# Designing a minibinder for a minor tail protein

How does a small protein grip a surface built mostly from β-strands? Such a site offers backbone groups that need precisely placed hydrogen-bond partners, and here they lie among a mixture of oily, hydroxyl-bearing and charged side chains. A binder must make up for the water it displaces from each polar group.

The target is a minor tail protein: MIVTGMFIAEAAETVNKKIYVRGGILDTWGVHPSTMTGQFELVMLLQASVADDGRDWNLRTEVVGPDGEVLSSTDETISSLVGDGENRGVHRTMTVKFPAPGRYVFIATVDGTTAAVPLTVHIDPSVSP

The starting binder has 63 residues: ELIFLPTPSEGSNPKDQRVVINRRVDNPNGTVTYDLTIYYKDSDGDLKPLKQRLTLPAELAPQ

Here is the predicted structure of the unmutated complex.
Amino acid sequence: MIVTGMFIAEAAETVNKKIYVRGGILDTWGVHPSTMTGQFELVMLLQASVADDGRDWNLRTEVVGPDGEVLSSTDETISSLVGDGENRGVHRTMTVKFPAPGRYVFIATVDGTTAAVPLTVHIDPSVSP
Amino acid sequence: ELIFLPTPSEGSNPKDQRVVINRRVDNPNGTVTYDLTIYYKDSDGDLKPLKQRLTLPAELAPQ
Repeated sequence: MIVTGMFIAEAAETVNKKIYVRGGILDTWGVHPSTMTGQFELVMLLQASVADDGRDWNLRTEVVGPDGEVLSSTDETISSLVGDGENRGVHRTMTVKFPAPGRYVFIATVDGTTAAVPLTVHIDPSVSP
Repeated sequence: ELIFLPTPSEGSNPKDQRVVINRRVDNPNGTVTYDLTIYYKDSDGDLKPLKQRLTLPAELAPQ
């Protein structure tokens, strides 16, 4: 299993093994100053090989702050089902409390391959808290 | 109330998911590691577990 790309969207869902994305691709996110909280989707593009059939693979997700500090690291073990095909996608809802405005980096690592996407976070008093 | 957590988005909303903390470890380097199980409904309405390991700085770890 390898990751070939990642992007940020407002929403993503799977219906009948198809991914539907709304409000992508994003490079900025506005947060209310009272909460500093965002909620959005990470959408990851994957490729499988025959060796992945019926085997587990690892997904690591990292959030890096504007000063280069790793704010979180998450490891998931995911099963690859037989017959799921070569082209795959994974999407996750991220709920993040941003300690400050600035440039964040979201990093997905799938076994030995990595994709990274920046998100510029700004304060917007007009959004919901 | 764990943040920075990638949760499943194929079905149930994050607020409707149940997060179980199976283990918490305070690391010597000033981070906390959680072993988690997230219970969510998939796109077919079936209840599924997702196991995760989350590490973050102790100052960002909620109680």

Its first and fourth strands pair with strands of the target. Every structure and every effect on binding described here is computed by a predictive model rather than measured. Each variant is built from, and compared with, the best design so far, called the incumbent.

## 1. P6M, S43R and L60F

What happens when P6M, S43R and L60F enlarge three side chains? Predicted affinity rises, and this variant becomes the incumbent. In the first strand, Met6 keeps proline's contacts with target Thr74, Arg92 and Met94 and adds Thr61. In the binder's loops, Arg43 forms a salt bridge with target Glu13, while Phe60 extends its position's reach from target Leu71 to Pro99. Any of the three could contribute.

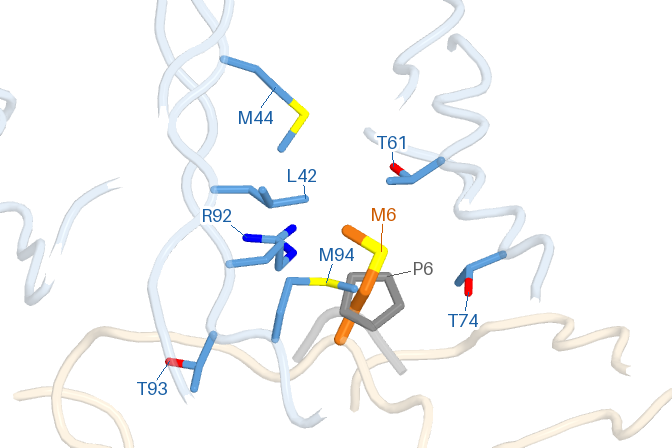
P6M near target Thr61, Thr74, Arg92 and Met94, with the old side chain gray, the new one orange and target residues blue. Throughout, dashed lines are the polar contacts of just the one model drawn; the text goes by what most predictions agree on, which may be fewer bonds.

## 2. T7V and E10D

Does it matter if T7V removes a first-strand hydroxyl while E10D shortens a loop acid? Predicted affinity holds about level, so the incumbent stays. Binder Val7 keeps the backbone hydrogen bond to target Thr93 and also rests against it, while binder Leu50 and Gln52 lose their packing with target Glu76.

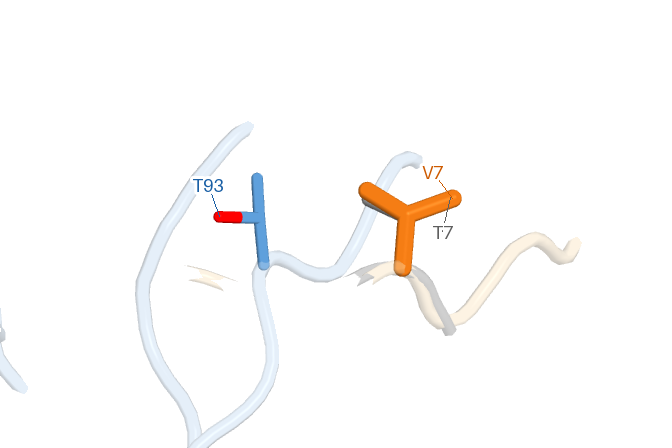
T7V beside target Thr93.

## 3. L5S and Q52Y

How do the pairing strands take L5S and Q52Y? Predicted affinity falls steeply. Binder Ser5 keeps its backbone bond to target Thr95, but binder Tyr52 lacks glutamine's hydrogen bond to target Glu76. Binder Phe4 and Met6 also change packing partners, so the damage may extend beyond the edited positions.

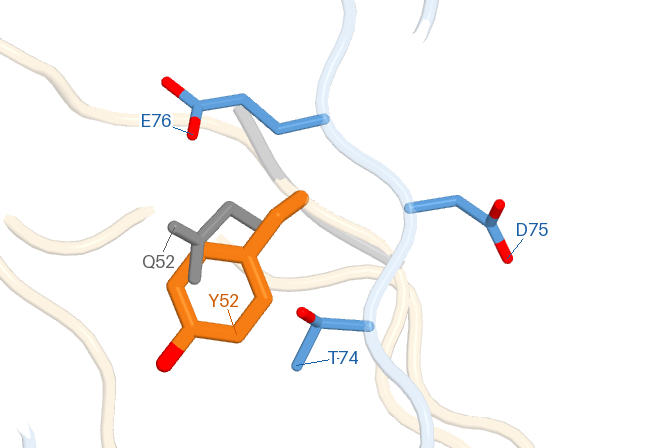
Q52Y beside target Thr74, Asp75 and Glu76.

## 4. T7V

What does T7V do alone? It brings a large fall in predicted affinity. Binder Thr7 pairs with the backbone of target Thr93, but the valine variant cannot be placed reliably. The hydroxyl may matter, though its loss is tolerated alongside E10D.

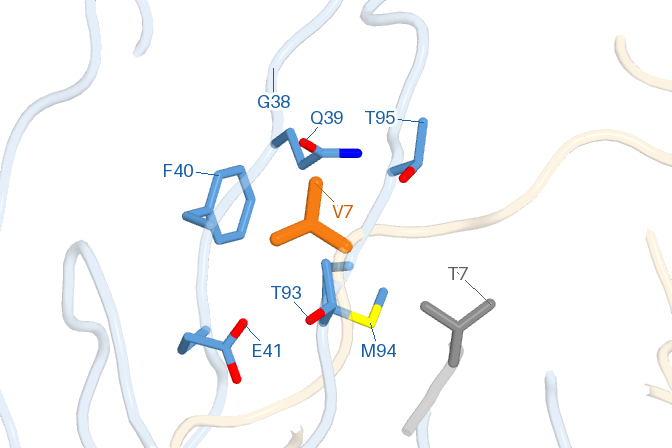
T7V laid onto the earlier design's pose, near target Glu41, Thr93 and Thr95.

## 5. E10D

And E10D alone? Predicted affinity rises, and the edit is carried forward. Binder Glu10 only grazes target Thr14 and His91, whereas Asp10 hydrogen-bonds to the backbone of that threonine. The shorter side chain may position its carboxylate better.

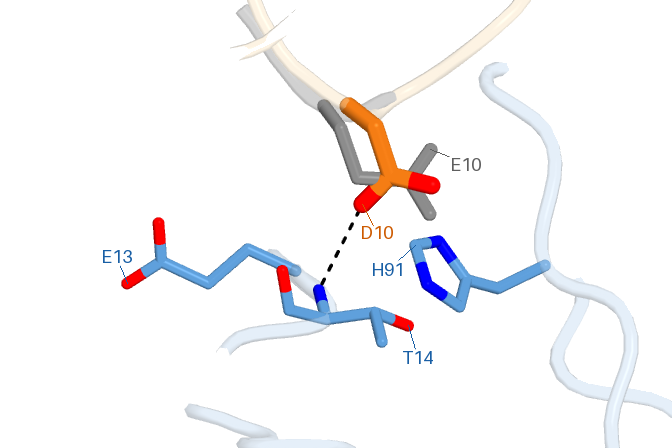
E10D near target Glu13, Thr14 and His91.

## 6. I3A and M6Q

What follows from trimming a side chain with I3A and adding polarity with M6Q? Predicted affinity falls. Binder Ala3 loses isoleucine's packing and backbone bond with target Lys97. Binder Gln6 gains a hydrogen bond to target Thr61 but leaves Thr74. Reduced nonpolar contact at either position could be responsible.

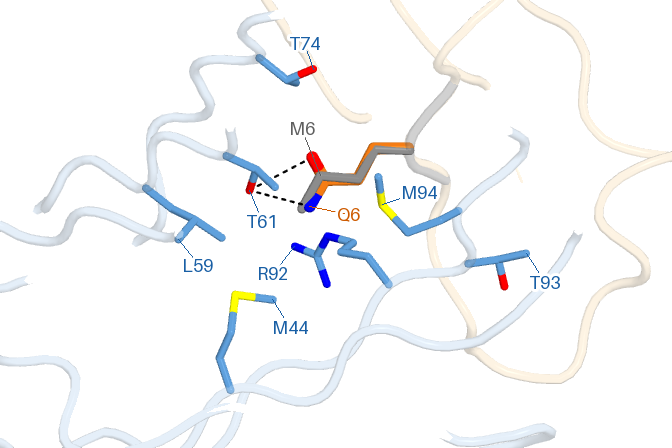
M6Q among target Thr61, Thr74, Arg92 and Met94.

## 7. G11V and P57K

What about G11V in a loop, with P57K in the fourth strand? A rise in predicted affinity makes this the incumbent. Binder Val11, like the glycine, has no lasting target contact. Binder Lys57 forms a salt bridge with target Glu69 and a backbone hydrogen bond with target Leu71. Lysine supplies both a charge and a backbone NH that proline lacks, making it the likelier contributor.

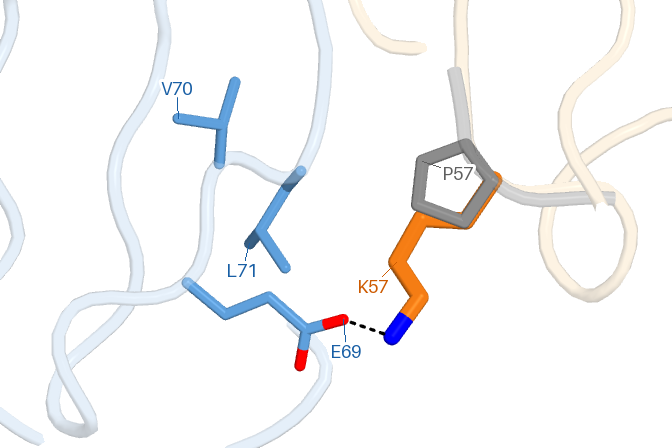
P57K beside target Glu69, Val70 and Leu71.

## 8. F4N and S9E

How does the interface respond to F4N and S9E? Predicted affinity falls sharply, and the binder shifts. Its Asn4 loses the ring's contacts with target Val63 and Leu71. Binder Glu9 gains a salt bridge to target Arg92 but gives up serine's hydrogen-bond network. Either loss could outweigh the new charge pair.

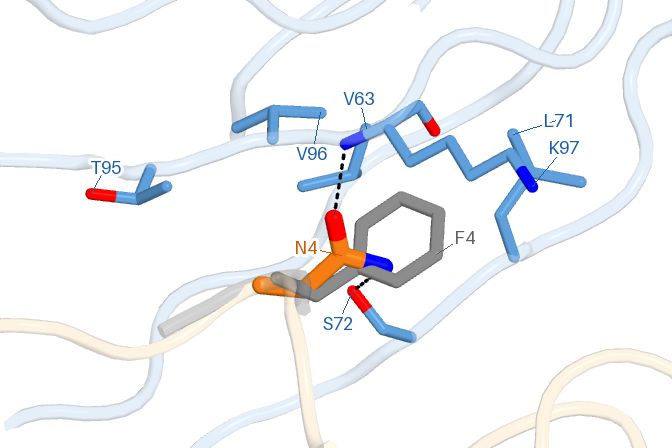
F4N near target Val63, Leu71, Ser72 and Val96.

## 9. L54A

Is the fourth strand sensitive to L54A? Yes, predicted affinity falls a long way. Binder Leu54 only brushes target Ser72, Ser73 and Thr74, and alanine is similarly marginal, so direct contacts explain little. The leucine may support the binder's own structure.

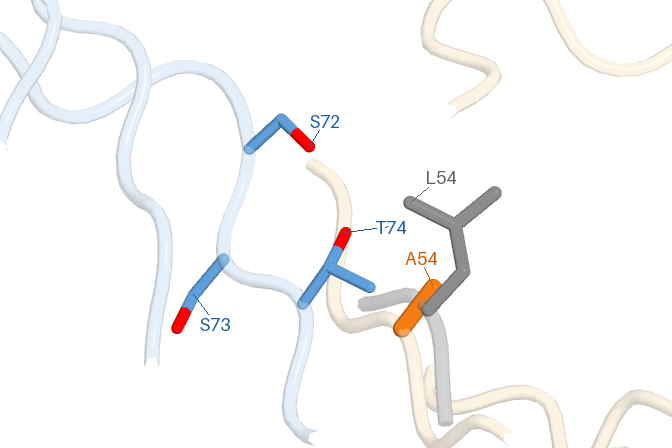
L54A opposite target Ser72, Ser73 and Thr74.

## 10. K57P

What if K57P restores proline while binder Val11 stays? Predicted affinity falls. The salt bridge to target Glu69 and the backbone bond to target Leu71 both disappear, and binder Glu59 again sits near the like-charged Glu69. This isolates a benefit of lysine, without separating its charge from its backbone.

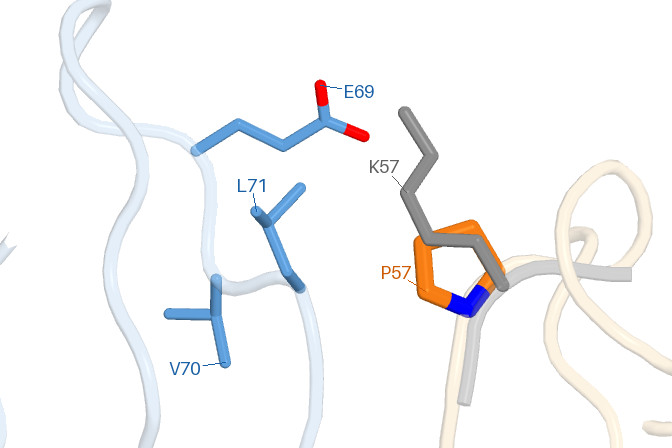
K57P beside target Glu69, Val70 and Leu71.

## 11. I3A, F4N and L56V

Where do the smaller side chains of I3A, F4N and L56V lead? Predicted affinity falls heavily, and no dependable arrangement emerges. In the incumbent, these positions touch target Lys97, the patch around Val63, and Ser72, respectively. Both variants containing F4N fare badly, although neither tests it alone.

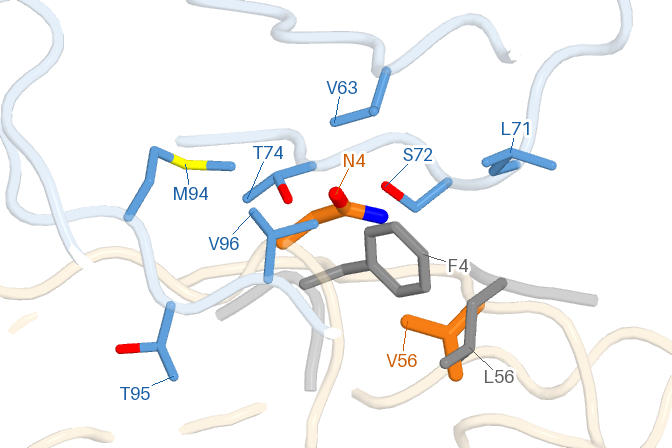
F4N and L56V laid onto the earlier design's pose, near target Val63, Leu71, Ser72 and Val96.

## 12. M6D

What does M6D do by placing a charge in the first strand? The fall in predicted affinity is large. Binder Asp6 still touches target Thr61, Thr74, Arg92 and Met94, and even hydrogen-bonds to Thr61. The penalty probably comes from stripping water off a carboxylate in a partly nonpolar niche.

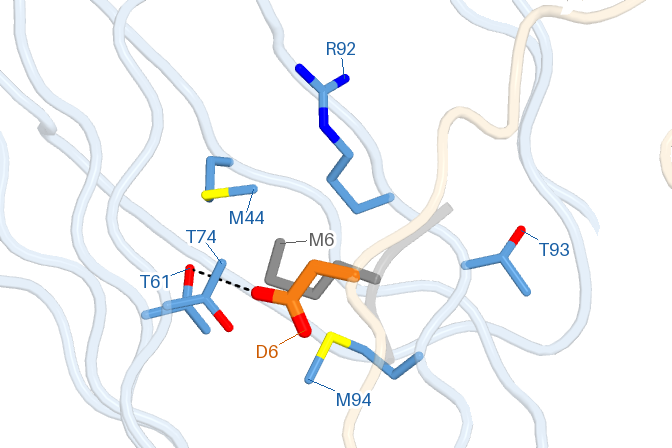
M6D among target Met44, Thr61, Thr74, Arg92 and Met94.

## 13. M6V and T55N

Suppose that position stays nonpolar, with M6V accompanied by T55N? Predicted affinity falls. Binder Val6 has the same neighbours as methionine, and binder Asn55 keeps the backbone bond to target Ser73. The contacts leave the cause open: valine may fill the space less well, or asparagine may suit a strand less than threonine does.

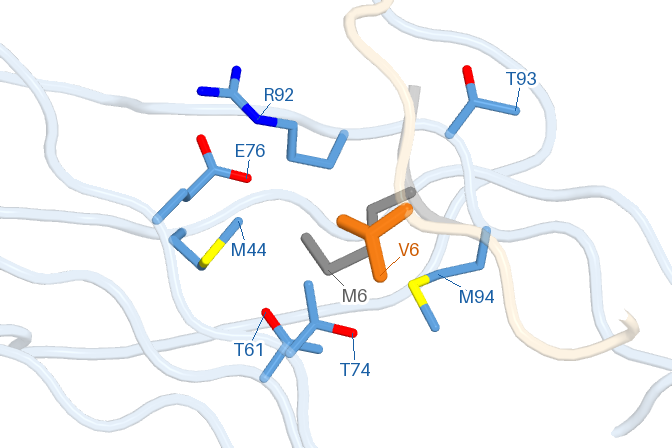
M6V among target Thr61, Thr74, Arg92 and Met94.

## 14. S9N

How does S9N fare, exchanging one polar group for another? Predicted affinity falls far below the incumbent's. Binder Asn9 still hydrogen-bonds to target Glu41 and His91 and reaches the Ala12 backbone, but loses serine's bonds to the backbone of target His91, Arg92 and Thr93. A small hydroxyl seems to fit where an amide cannot.

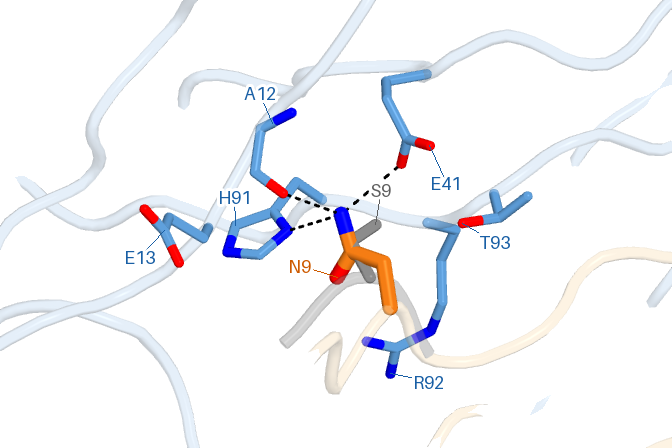
S9N near target Ala12, Glu41, His91, Arg92 and Thr93.

## 15. L50Q

What comes of L50Q, which puts an amide near charged target residues? Predicted affinity falls steeply. Binder Leu50 lies against target Glu76 and Arg92. Glutamine loses the arginine contact and hydrogen-bonds to Glu76, while binder Gln52 loses its own bond there. Charged side chains have hydrocarbon stems, which leucine may cover better.

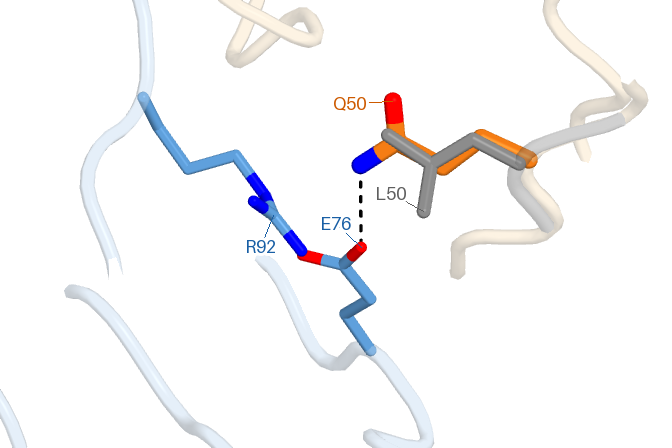
L50Q beside target Glu76 and Arg92.

## 16. I3Q, Q52R and F60V

What is the combined effect of I3Q, Q52R and F60V? Predicted affinity falls greatly, with no trustworthy placement of the binder. The original residues touch target Lys97, Thr74 and Glu76, and Leu71 and Pro99, respectively, but there is no telling which change matters.

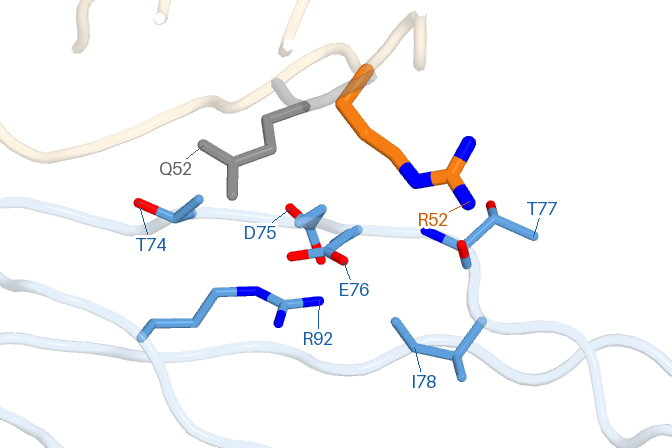
Q52R laid onto the earlier design's pose, near target Thr74, Glu76 and Arg92.

## 17. F4V, D10N and Q52S

Which way do F4V, D10N and Q52S move the design? Predicted affinity falls. Binder Val4 no longer reaches target Val63 or Leu71, and binder Ser52 loses the hydrogen bond to target Glu76. Binder Asn10 bonds to the backbone of target Thr14, apparently without making up the difference.

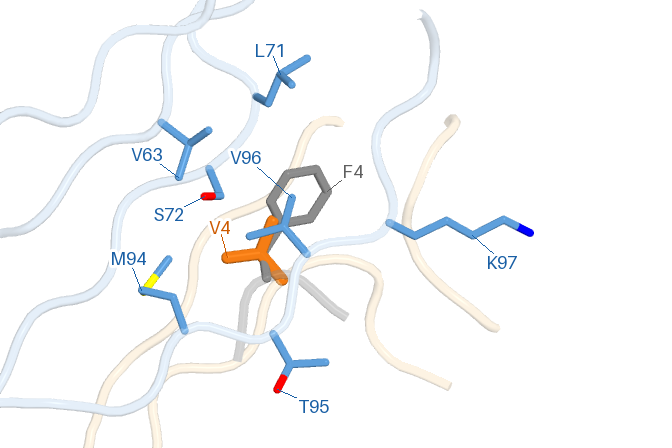
F4V near target Val63, Leu71, Ser72 and Val96.

## What this target wants

The best design is the variant from trial 7, carrying P6M, E10D, G11V, S43R, P57K and L60F, with predicted affinity far above the starting binder's.

Its sequence is: ELIFLMTPSDVSNPKDQRVVINRRVDNPNGTVTYDLTIYYKDRDGDLKPLKQRLTLKAEFAPQ

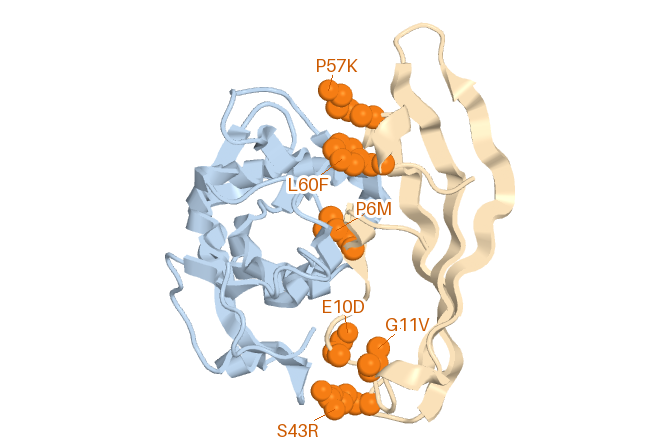
The final complex, with the target pale blue, the binder pale orange and side chains that differ from the start as orange spheres.

The predictions favor two binder strands pairing with the target's backbone, one at Thr93 and Thr95, the other at Leu71, Ser73 and Asp75. Along them, they favor sizeable nonpolar side chains: binder Phe4 over target Val63, Leu71 and Val96, binder Met6 beside target Met94, and binder Leu50 across target Glu76 and Arg92. Binder Leu54 is also preferred to alanine, despite its slight contact.

The favored polar residues are specific: a small serine at binder position 9, threonine at 7, aspartate over glutamate at 10, and lysine at 57 facing target Glu69. Support for binder Phe4, Arg43, Gln52 and Phe60 is less direct, since they change only alongside other edits.

The predictions argue against an acid at binder position 6, a larger residue at 9, proline at 57, and trading nonpolar packing for an extra hydrogen bond.